# Side-chain changes in a minibinder against a bacterial Ig-like domain

The target was a bacterial Ig-like domain-containing protein from Micromonosporaceae.

Target sequence: MEKGSLWSDGSIEVAGTDVSESTVTLKAEADLTALDLTIRVVMTPGLGDQGATHDVTGGAITATVERRSGALLYHFVLREGTTLPAGTYRFTARYGHDGAGRDATDDTYEAFATDADRRRPHVYGNFDVTD

Starting binder sequence: QSKFSAMDSPDHLEDMAERARKVYEDDDEEMAEYAEDMAEYFEELGLRRGERFFRRLRRRYLRRLRRRQ

Backbone model:
Amino acid sequence: MEKGSLWSDGSIEVAGTDVSESTVTLKAEADLTALDLTIRVVMTPGLGDQGATHDVTGGAITATVERRSGALLYHFVLREGTTLPAGTYRFTARYGHDGAGRDATDDTYEAFATDADRRRPHVYGNFDVTD
Amino acid sequence: QSKFSAMDSPDHLEDMAERARKVYEDDDEEMAEYAEDMAEYFEELGLRRGERFFRRLRRRYLRRLRRRQ
């Protein structure tokens, strides 16, 4: 998806028989002064959080995992007062599940950003499975 | 695609709206634009409950905006 200075894509990689990784790739064409990304992983049998990772340096991202009714929420938030330079960044939710072939149809991501030109792009989507 | 998918659940739809209100500081114009975008997204996915939810949300914020004028 693309909106203003922000492009996004969601993909899933099978990391093991019962482990998957959902990655949101964000490409920013302008510096970001705010970013709030959520990956929503819908509750399915055996679902359990195994971590949140990203490739942003300098400790600029606060990553948290929250269990809500019906989902695990992986939050990635740019720290206040921090500028994320224009570039391509990856944010990953890792989770366990019962059995191969978990249905990810209802999983989503949603990102809110503010760029250096004070635009407020909003990007969202689903995940495609990658071999 | 599922007609009653988890994306279309009332709890999920309210969570989306609550989070958007925090991000946009409950601004009438920004919330109406957000609701319009989400209504179109859910319509494209064929998720009727979510589409209707966000169309109602958009109307609510447009009414608020008109009252301030």

All structures and effects on binding described here were computed predictions, and none was measured.

## D37N

The starting design served as the first template, the best design so far against which a mutant was compared. Binder D37, in the second helix, formed a salt bridge with target K3. For the D37N mutant, binding was expected to be on par with the template's. The neutral asparagine only grazed target K3 and Y124, suggesting that this charge pair contributed little. The change was not kept.

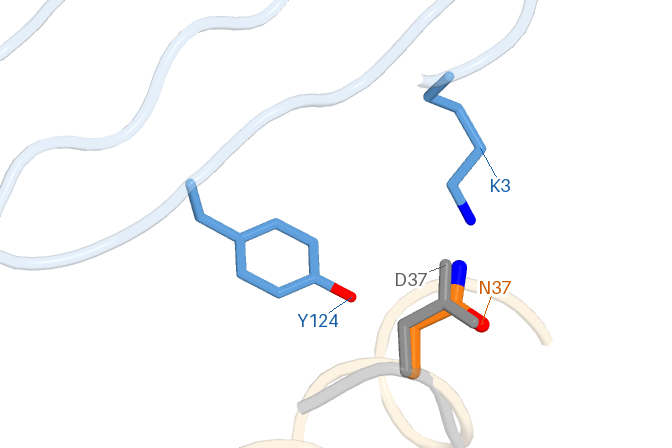
D37N beside target K3 and Y124, with the old side chain in gray, the new one in orange and target residues in blue. The close-ups each come from a single predicted structure, whose polar contacts are dashed; some don't hold up in repeat predictions, and the text doesn't count them.

## D37S

D37S replaced the same binder aspartate, the partner of target K3, with a shorter side chain. The modelled complex seemed about as tightly bound as before. Serine made only slight contact with target Y124. As with asparagine, the salt bridge appeared dispensable, perhaps because water competes well for exposed charges. The template retained D37.

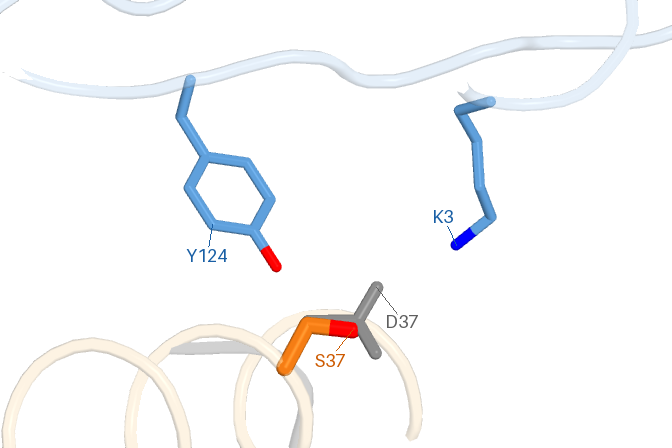
D37S with target K3 and Y124.

## Y24F

Binder Y24, in the first helix, rested against target F112 and R120. Removing its hydroxyl with Y24F was predicted to leave the binder far less able to bind. Phenylalanine touched the same two residues, although binder A6 lost its backbone hydrogen bond to target D106. These contacts did not explain so large a penalty, but the hydroxyl seemed to matter, and tyrosine stayed.

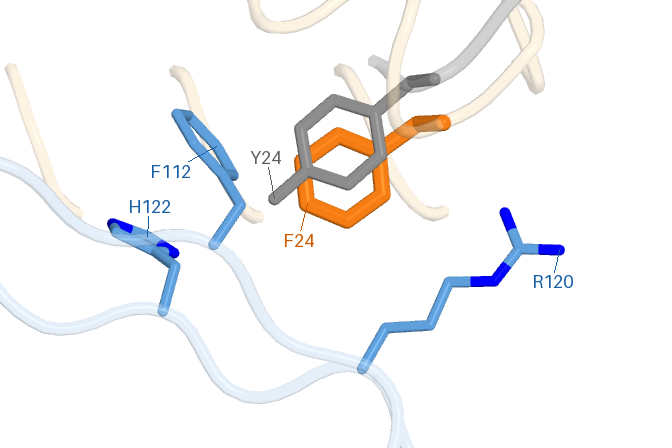
Y24F with target F112, R120 and H122.

## Y41Q

In the second helix, binder Y41 lay against target Y124 and G125 and hydrogen-bonded to target N126. The Y41Q mutant was computed to be a much weaker binder than the template. It could not be placed reliably on the target, so its contacts were unknown. Glutamine can form hydrogen bonds but lacks a broad aromatic face, which this site probably needed. The change was discarded.

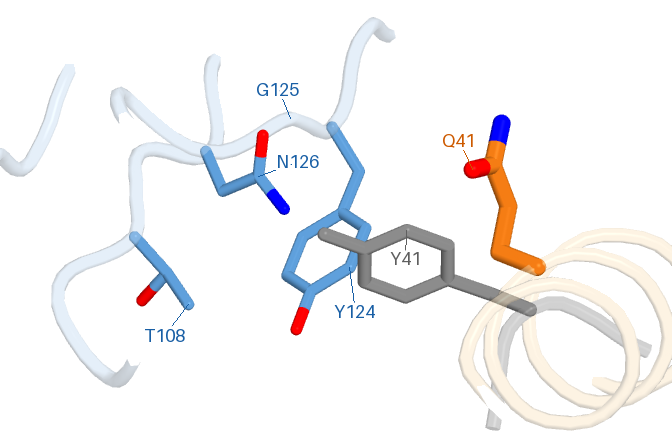
Y41Q with target T108, Y124, G125 and N126.

## D15L

Binder D15, in the first helix, formed a salt bridge with target R68. The binder bearing D15L was predicted to engage the target more tightly than the template did. Leucine lay against target R68, while binder A6 gained a backbone hydrogen bond to target R40 and binder R19 a salt bridge with target E110. Arginine offers a hydrocarbon stem as well as a charge, and covering it may have been worth more than the ion pair. Leucine also favors helices more than aspartate does. This mutant became the template.

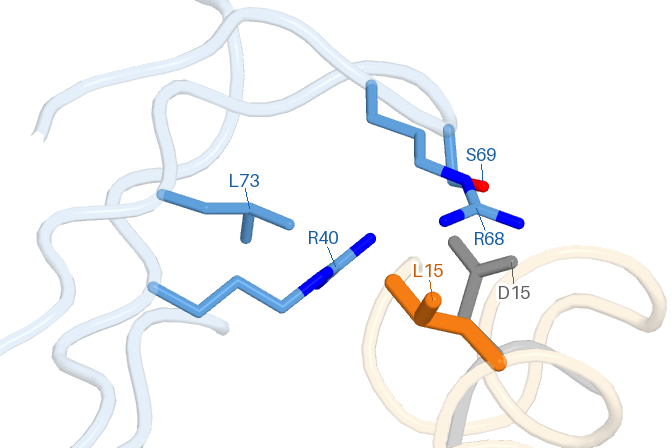
D15L with target R40, R68, S69 and L73.

## M7F

Binder M7, in the N-terminal loop, touched target D106 and T108. Once M7F was introduced, predicted binding weakened. Phenylalanine kept the contact with target T108 but not with D106. A rigid ring probably followed this surface less well than the flexible methionine, which was retained.

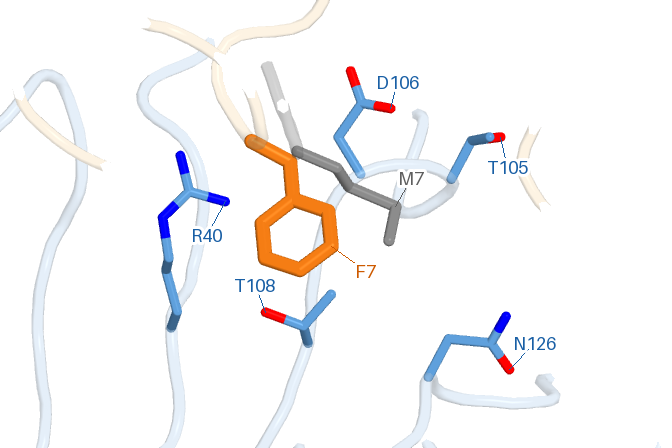
M7F with target R40, T105, D106, T108 and N126.

## Y41R

Y41R put a long, positive side chain in place of the binder ring that met target Y124 and N126. Binding was expected to be far weaker than the template's. The binder shifted, and arginine touched target M1 instead. Binder S5 lost its hydrogen bond to target D106, and binder A6 lost hold of target R40 and V42. New contacts, including binder M7 with target Y124 and binder D37 with target H122, did not compensate. The ring had likely helped to fix the whole pose, and the change was dropped.

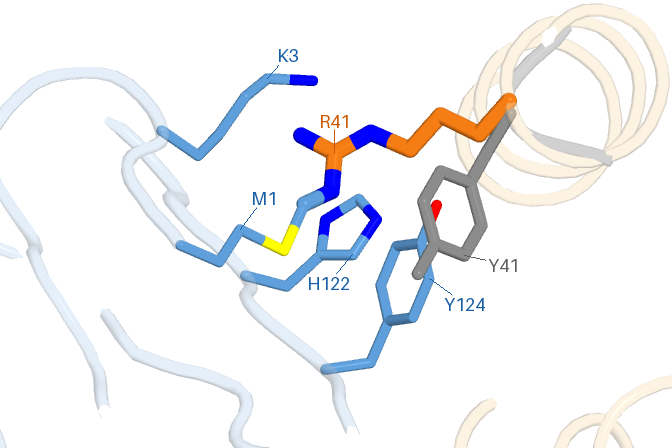
Y41R with target M1, K3, H122 and Y124, the old binder superposed on the new pose.

## S5A

Binder S5, in the N-terminal loop, hydrogen-bonded to target D106. With S5A, the modelled complex seemed more loosely bound. Alanine bonded to target D106 through its backbone, and binder M7 lost contact with that aspartate. Binder F4 gained a contact with target T105, and binder H12 a hydrogen bond to target R40. The serine hydroxyl, a good partner for a carboxylate, may have held the loop in a better position, and it was kept.

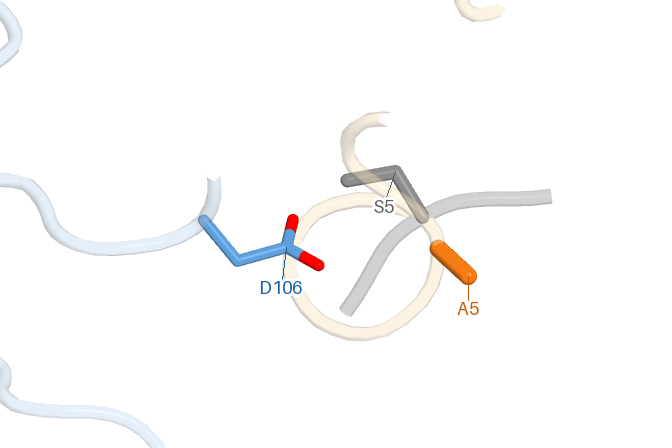
S5A with target D106.

## V23A and E44K

Binder V23, in the first helix, touched target F112 and made a backbone hydrogen bond to target R120, whereas binder E44, in the second, had no consistent partner on the target. Together, V23A and E44K were predicted to leave the binder better able to bind.

Alanine still met target F112, and lysine made no lasting contact. Binder Y24 gained a hydrogen bond to the backbone of target R120, and binder E25 and E33 formed salt bridges with target R120 and K3, respectively. Binder A6 lost contact with target D106, and binder R19 its bond to the backbone of target E110. The smaller alanine may have let the helix settle closer, but neither change was tested alone. Both entered the template.

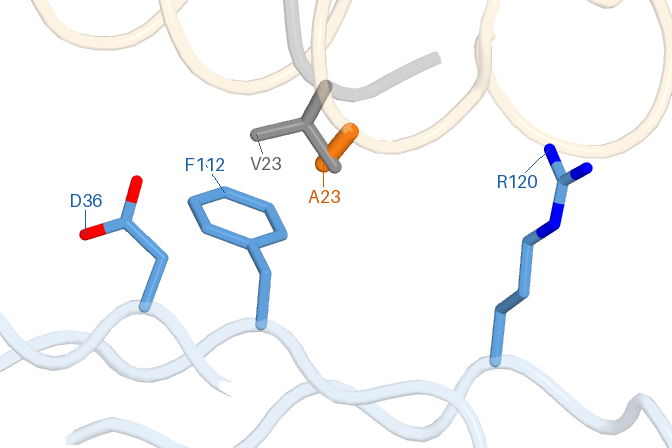
V23A with target D36, F112 and R120.

## A20V and E33Q

Binder A20, in the first helix, sat against target F112, and binder E33, in the second, paired with target K3. The mutant combining A20V and E33Q was computed to be a weaker binder than the template. Valine still touched target F112, glutamine lost the salt bridge, and binder A6 regained contact with target D106. The branched valine may have crowded the ring or strained the helix, although its effect could not be separated from that of the lost charge. Neither change was kept.

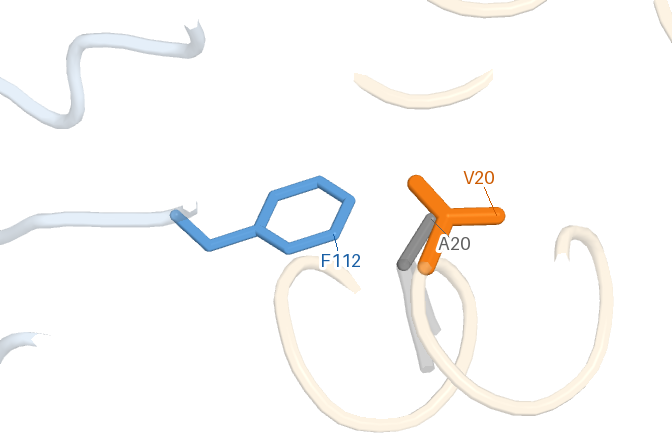
A20V with target F112.

## L15Y and M38N

Binder L15 covered target R68, while binder M38, in the second helix, lay against target H122 and Y124. The binder bearing L15Y and M38N was predicted to engage the target far less tightly than the template did. Tyrosine reached target R68 and L73, but asparagine merely brushed target E110 and H122. Losing the nonpolar cover over two target rings was a plausible cause, though the bulkier tyrosine could also have contributed. Both changes were discarded.

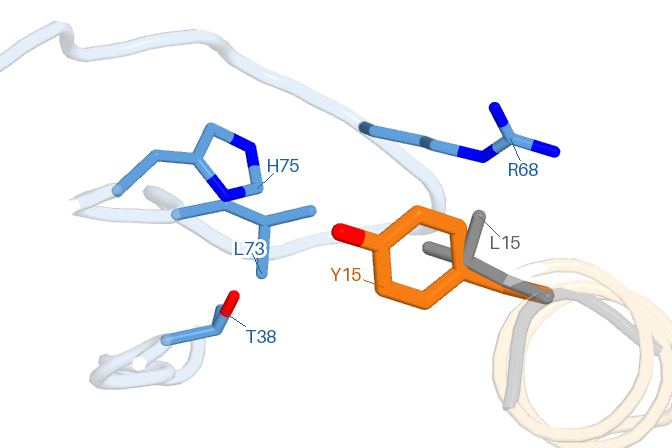
L15Y with target T38, R68, L73 and H75.

## M7E

M7E placed an acid in the binder's loop where methionine touched target D106 and T108. Once it was introduced, the design became a weaker binder in the prediction. Glutamate still met target T108 but brought its negative charge close to target D106. Repulsion probably outweighed the contact and backbone hydrogen bond that binder A6 gained with that aspartate. Methionine, both flexible and neutral, again stayed.

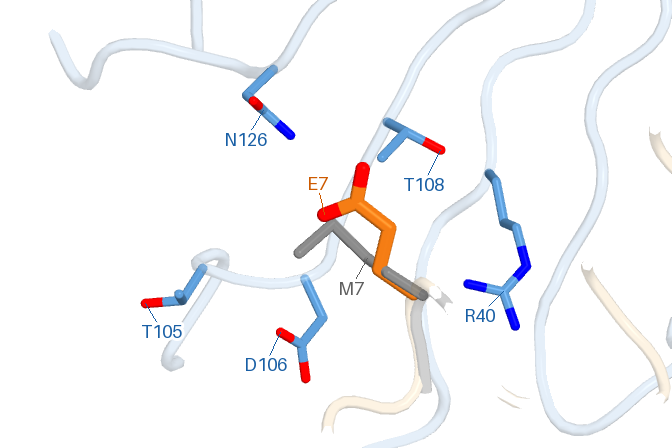
M7E with target R40, T105, D106, T108 and N126.

## A6F

Binder A6 touched target V42 and made a backbone hydrogen bond to target R40. For the A6F mutant, binding was expected to be weaker than the template's. The ring reached target V42, G70 and A71, but the bond to R40 disappeared. Binder M7 left target D106, and binder R19 came near the like-charged target R40. Although binder D37 and Y41 gained contacts with target Y124 and G125, respectively, the added bulk seemed to displace the loop. Alanine was retained.

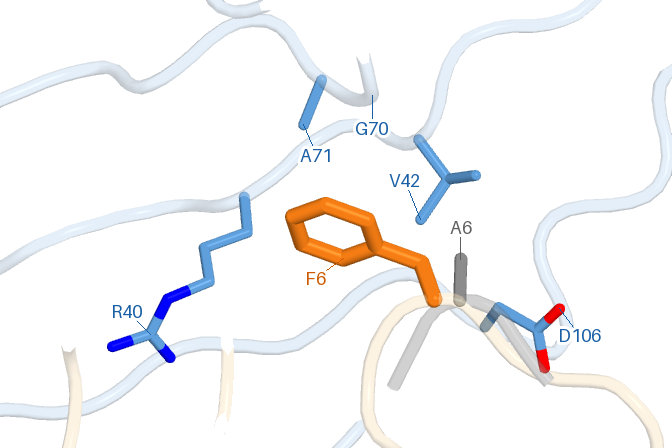
A6F with target R40, V42, G70, A71 and D106.

## Y41W

In this template, binder Y41 touched target Y124 and hydrogen-bonded to target N126. With Y41W, the modelled complex seemed more tightly bound. Tryptophan spread across target T108, Y124, G125 and N126 and preserved a hydrogen bond to N126. Binder A6 regained contact and a backbone hydrogen bond with target D106, and binder D37 came against target Y124. The indole probably succeeded where glutamine and arginine had not by combining a wide aromatic face with a hydrogen-bond donor. This mutant became the template.

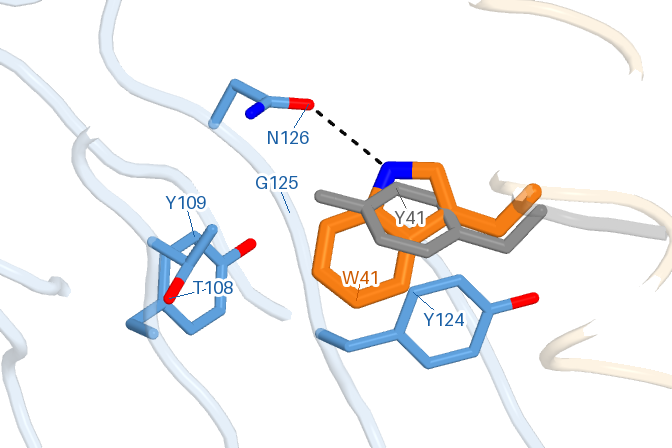
Y41W with target T108, Y109, Y124, G125 and N126.

## E33R

E33R reversed the charge of the binder glutamate that paired with target K3. It was predicted to leave the binder about as able to bind as before. Arginine found no stable partner, and a salt bridge between binder E18 and target R68 also disappeared. Pairing with target K3 again looked optional, which pointed tentatively to A20V as the cause of the earlier A20V and E33Q penalty. The template kept E33.

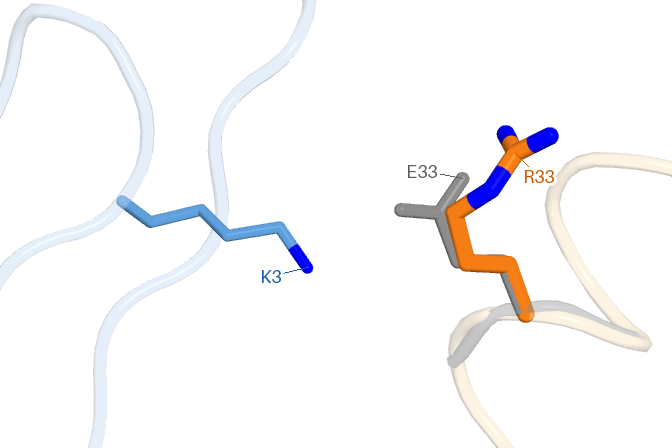
E33R with target K3.

## H12Y and L45S

Binder H12, in the first helix, lay against target R40, and binder L45, in the second, only grazed target N126. The mutant combining H12Y and L45S was computed to be neither stronger nor weaker than the template. Tyrosine touched target R40 and S69, serine had no consistent contact, and binder E18 lost its salt bridge with target R68. Both positions may have been tolerant, or a gain may have offset a loss. Neither change was carried forward.

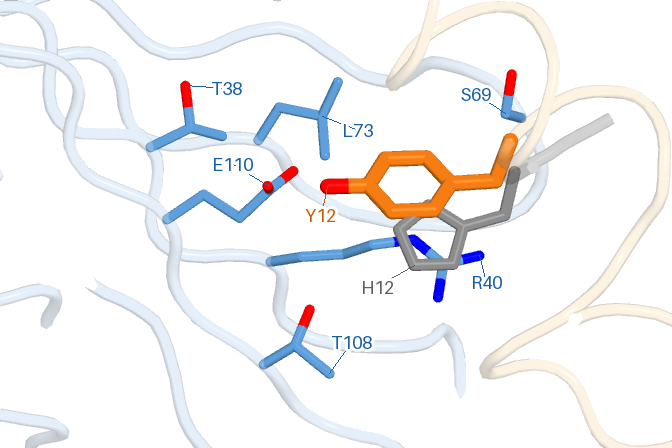
H12Y with target T38, R40, S69, L73, T108 and E110.

## W41F

Binder W41 covered target T108, Y124, G125 and N126 and hydrogen-bonded to the last of these. The binder bearing W41F was predicted to engage the target less tightly than the template did. Phenylalanine kept the first three contacts but lost target N126 entirely. Binder A6 and E18 let go of target D106 and R68, respectively, while binder H12 gained a hydrogen bond to target R40. An aromatic ring apparently worked best here with greater reach and a polar group, so tryptophan stayed.

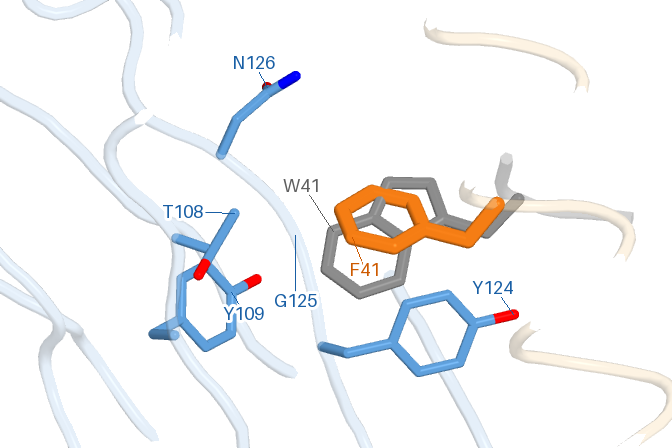
W41F with target T108, Y109, Y124, G125 and N126.

## E30R

Binder E30, early in the second helix, formed a salt bridge with target R120. Once E30R was introduced, predicted binding was neither tighter nor weaker. The new arginine hydrogen-bonded to the backbone of target R120, and binder D27 replaced binder E25 as a salt-bridge partner for that residue. The binder's cluster of nearby acids probably buffered the charge reversal. The change was not kept.

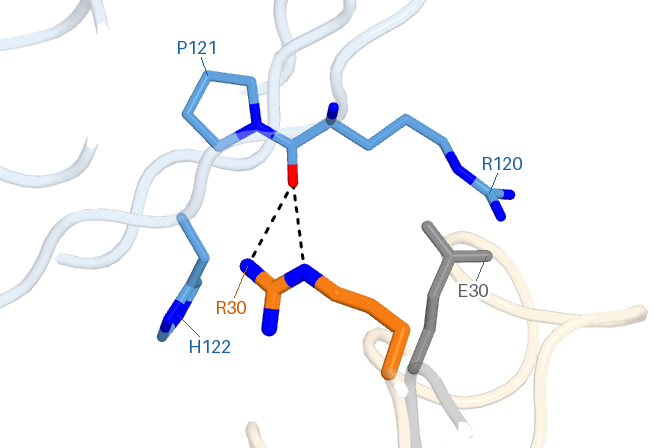
E30R with target R120, P121 and H122.

## E30D

E30D shortened the same binder acid, the partner of target R120, by one carbon. Binding was expected to be on par with the template's. Aspartate preserved the salt bridge, although binder A23 lost a backbone hydrogen bond to target R120. Neither length nor charge seemed critical at this position, and the template retained E30.

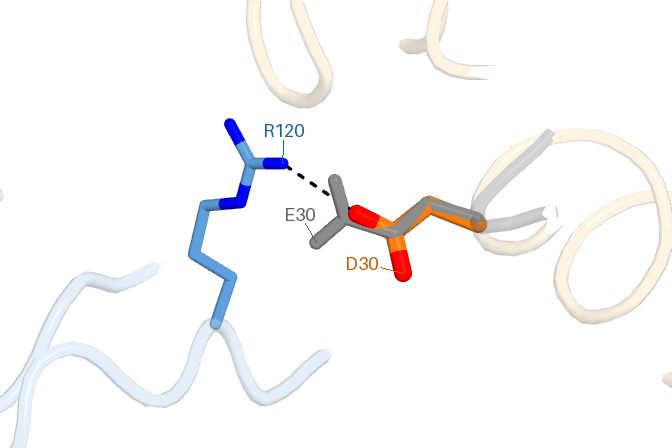
E30D with target R120.

## The design with D15L, V23A, Y41W and E44K

The best design overall carried these four changes. Its interface was modelled with confidence, and it was predicted to bind far better than the starting design.

Final binder sequence: QSKFSAMDSPDHLELMAERARKAYEDDDEEMAEYAEDMAEWFEKLGLRRGERFFRRLRRRYLRRLRRRQ

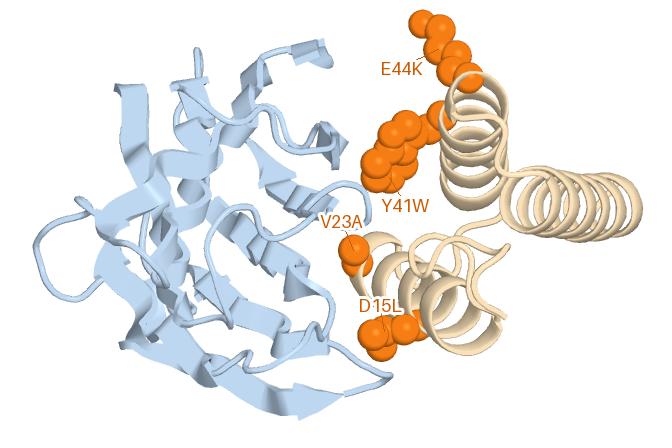
The whole final complex, with the target in pale blue, the binder in pale orange and the side chains that differ from the start as orange spheres.

The predictions favored a large aromatic side chain able to hydrogen-bond at binder position 41, facing target T108, Y124, G125 and N126. Tryptophan did better than tyrosine or phenylalanine, and glutamine and arginine did very poorly. Beside target F112 and R120, they strongly favored tyrosine over phenylalanine at binder position 24. Alanine at binder positions 20 and 23 and methionine at 38, over target H122 and Y124, were also preferred, though only on the evidence of paired changes. Against target R68, leucine at binder position 15 did better than aspartate. Binder R19, which bonded to target D36 and T38, and binder Y34, which bonded to target E110, also lay in the interface but were never varied.

In the binder's N-terminal loop, the predictions favored serine at 5 for target D106, a small residue at 6 against target V42, and a flexible, neutral one at 7. They disfavored bulky rings at 6 and 7 and an acid near target D106. The salt bridges from binder positions 30, 33 and 37 could each be given up with little predicted effect, so the modelled target appeared to reward close fit and well-placed hydrogen bonds more than these charge pairs.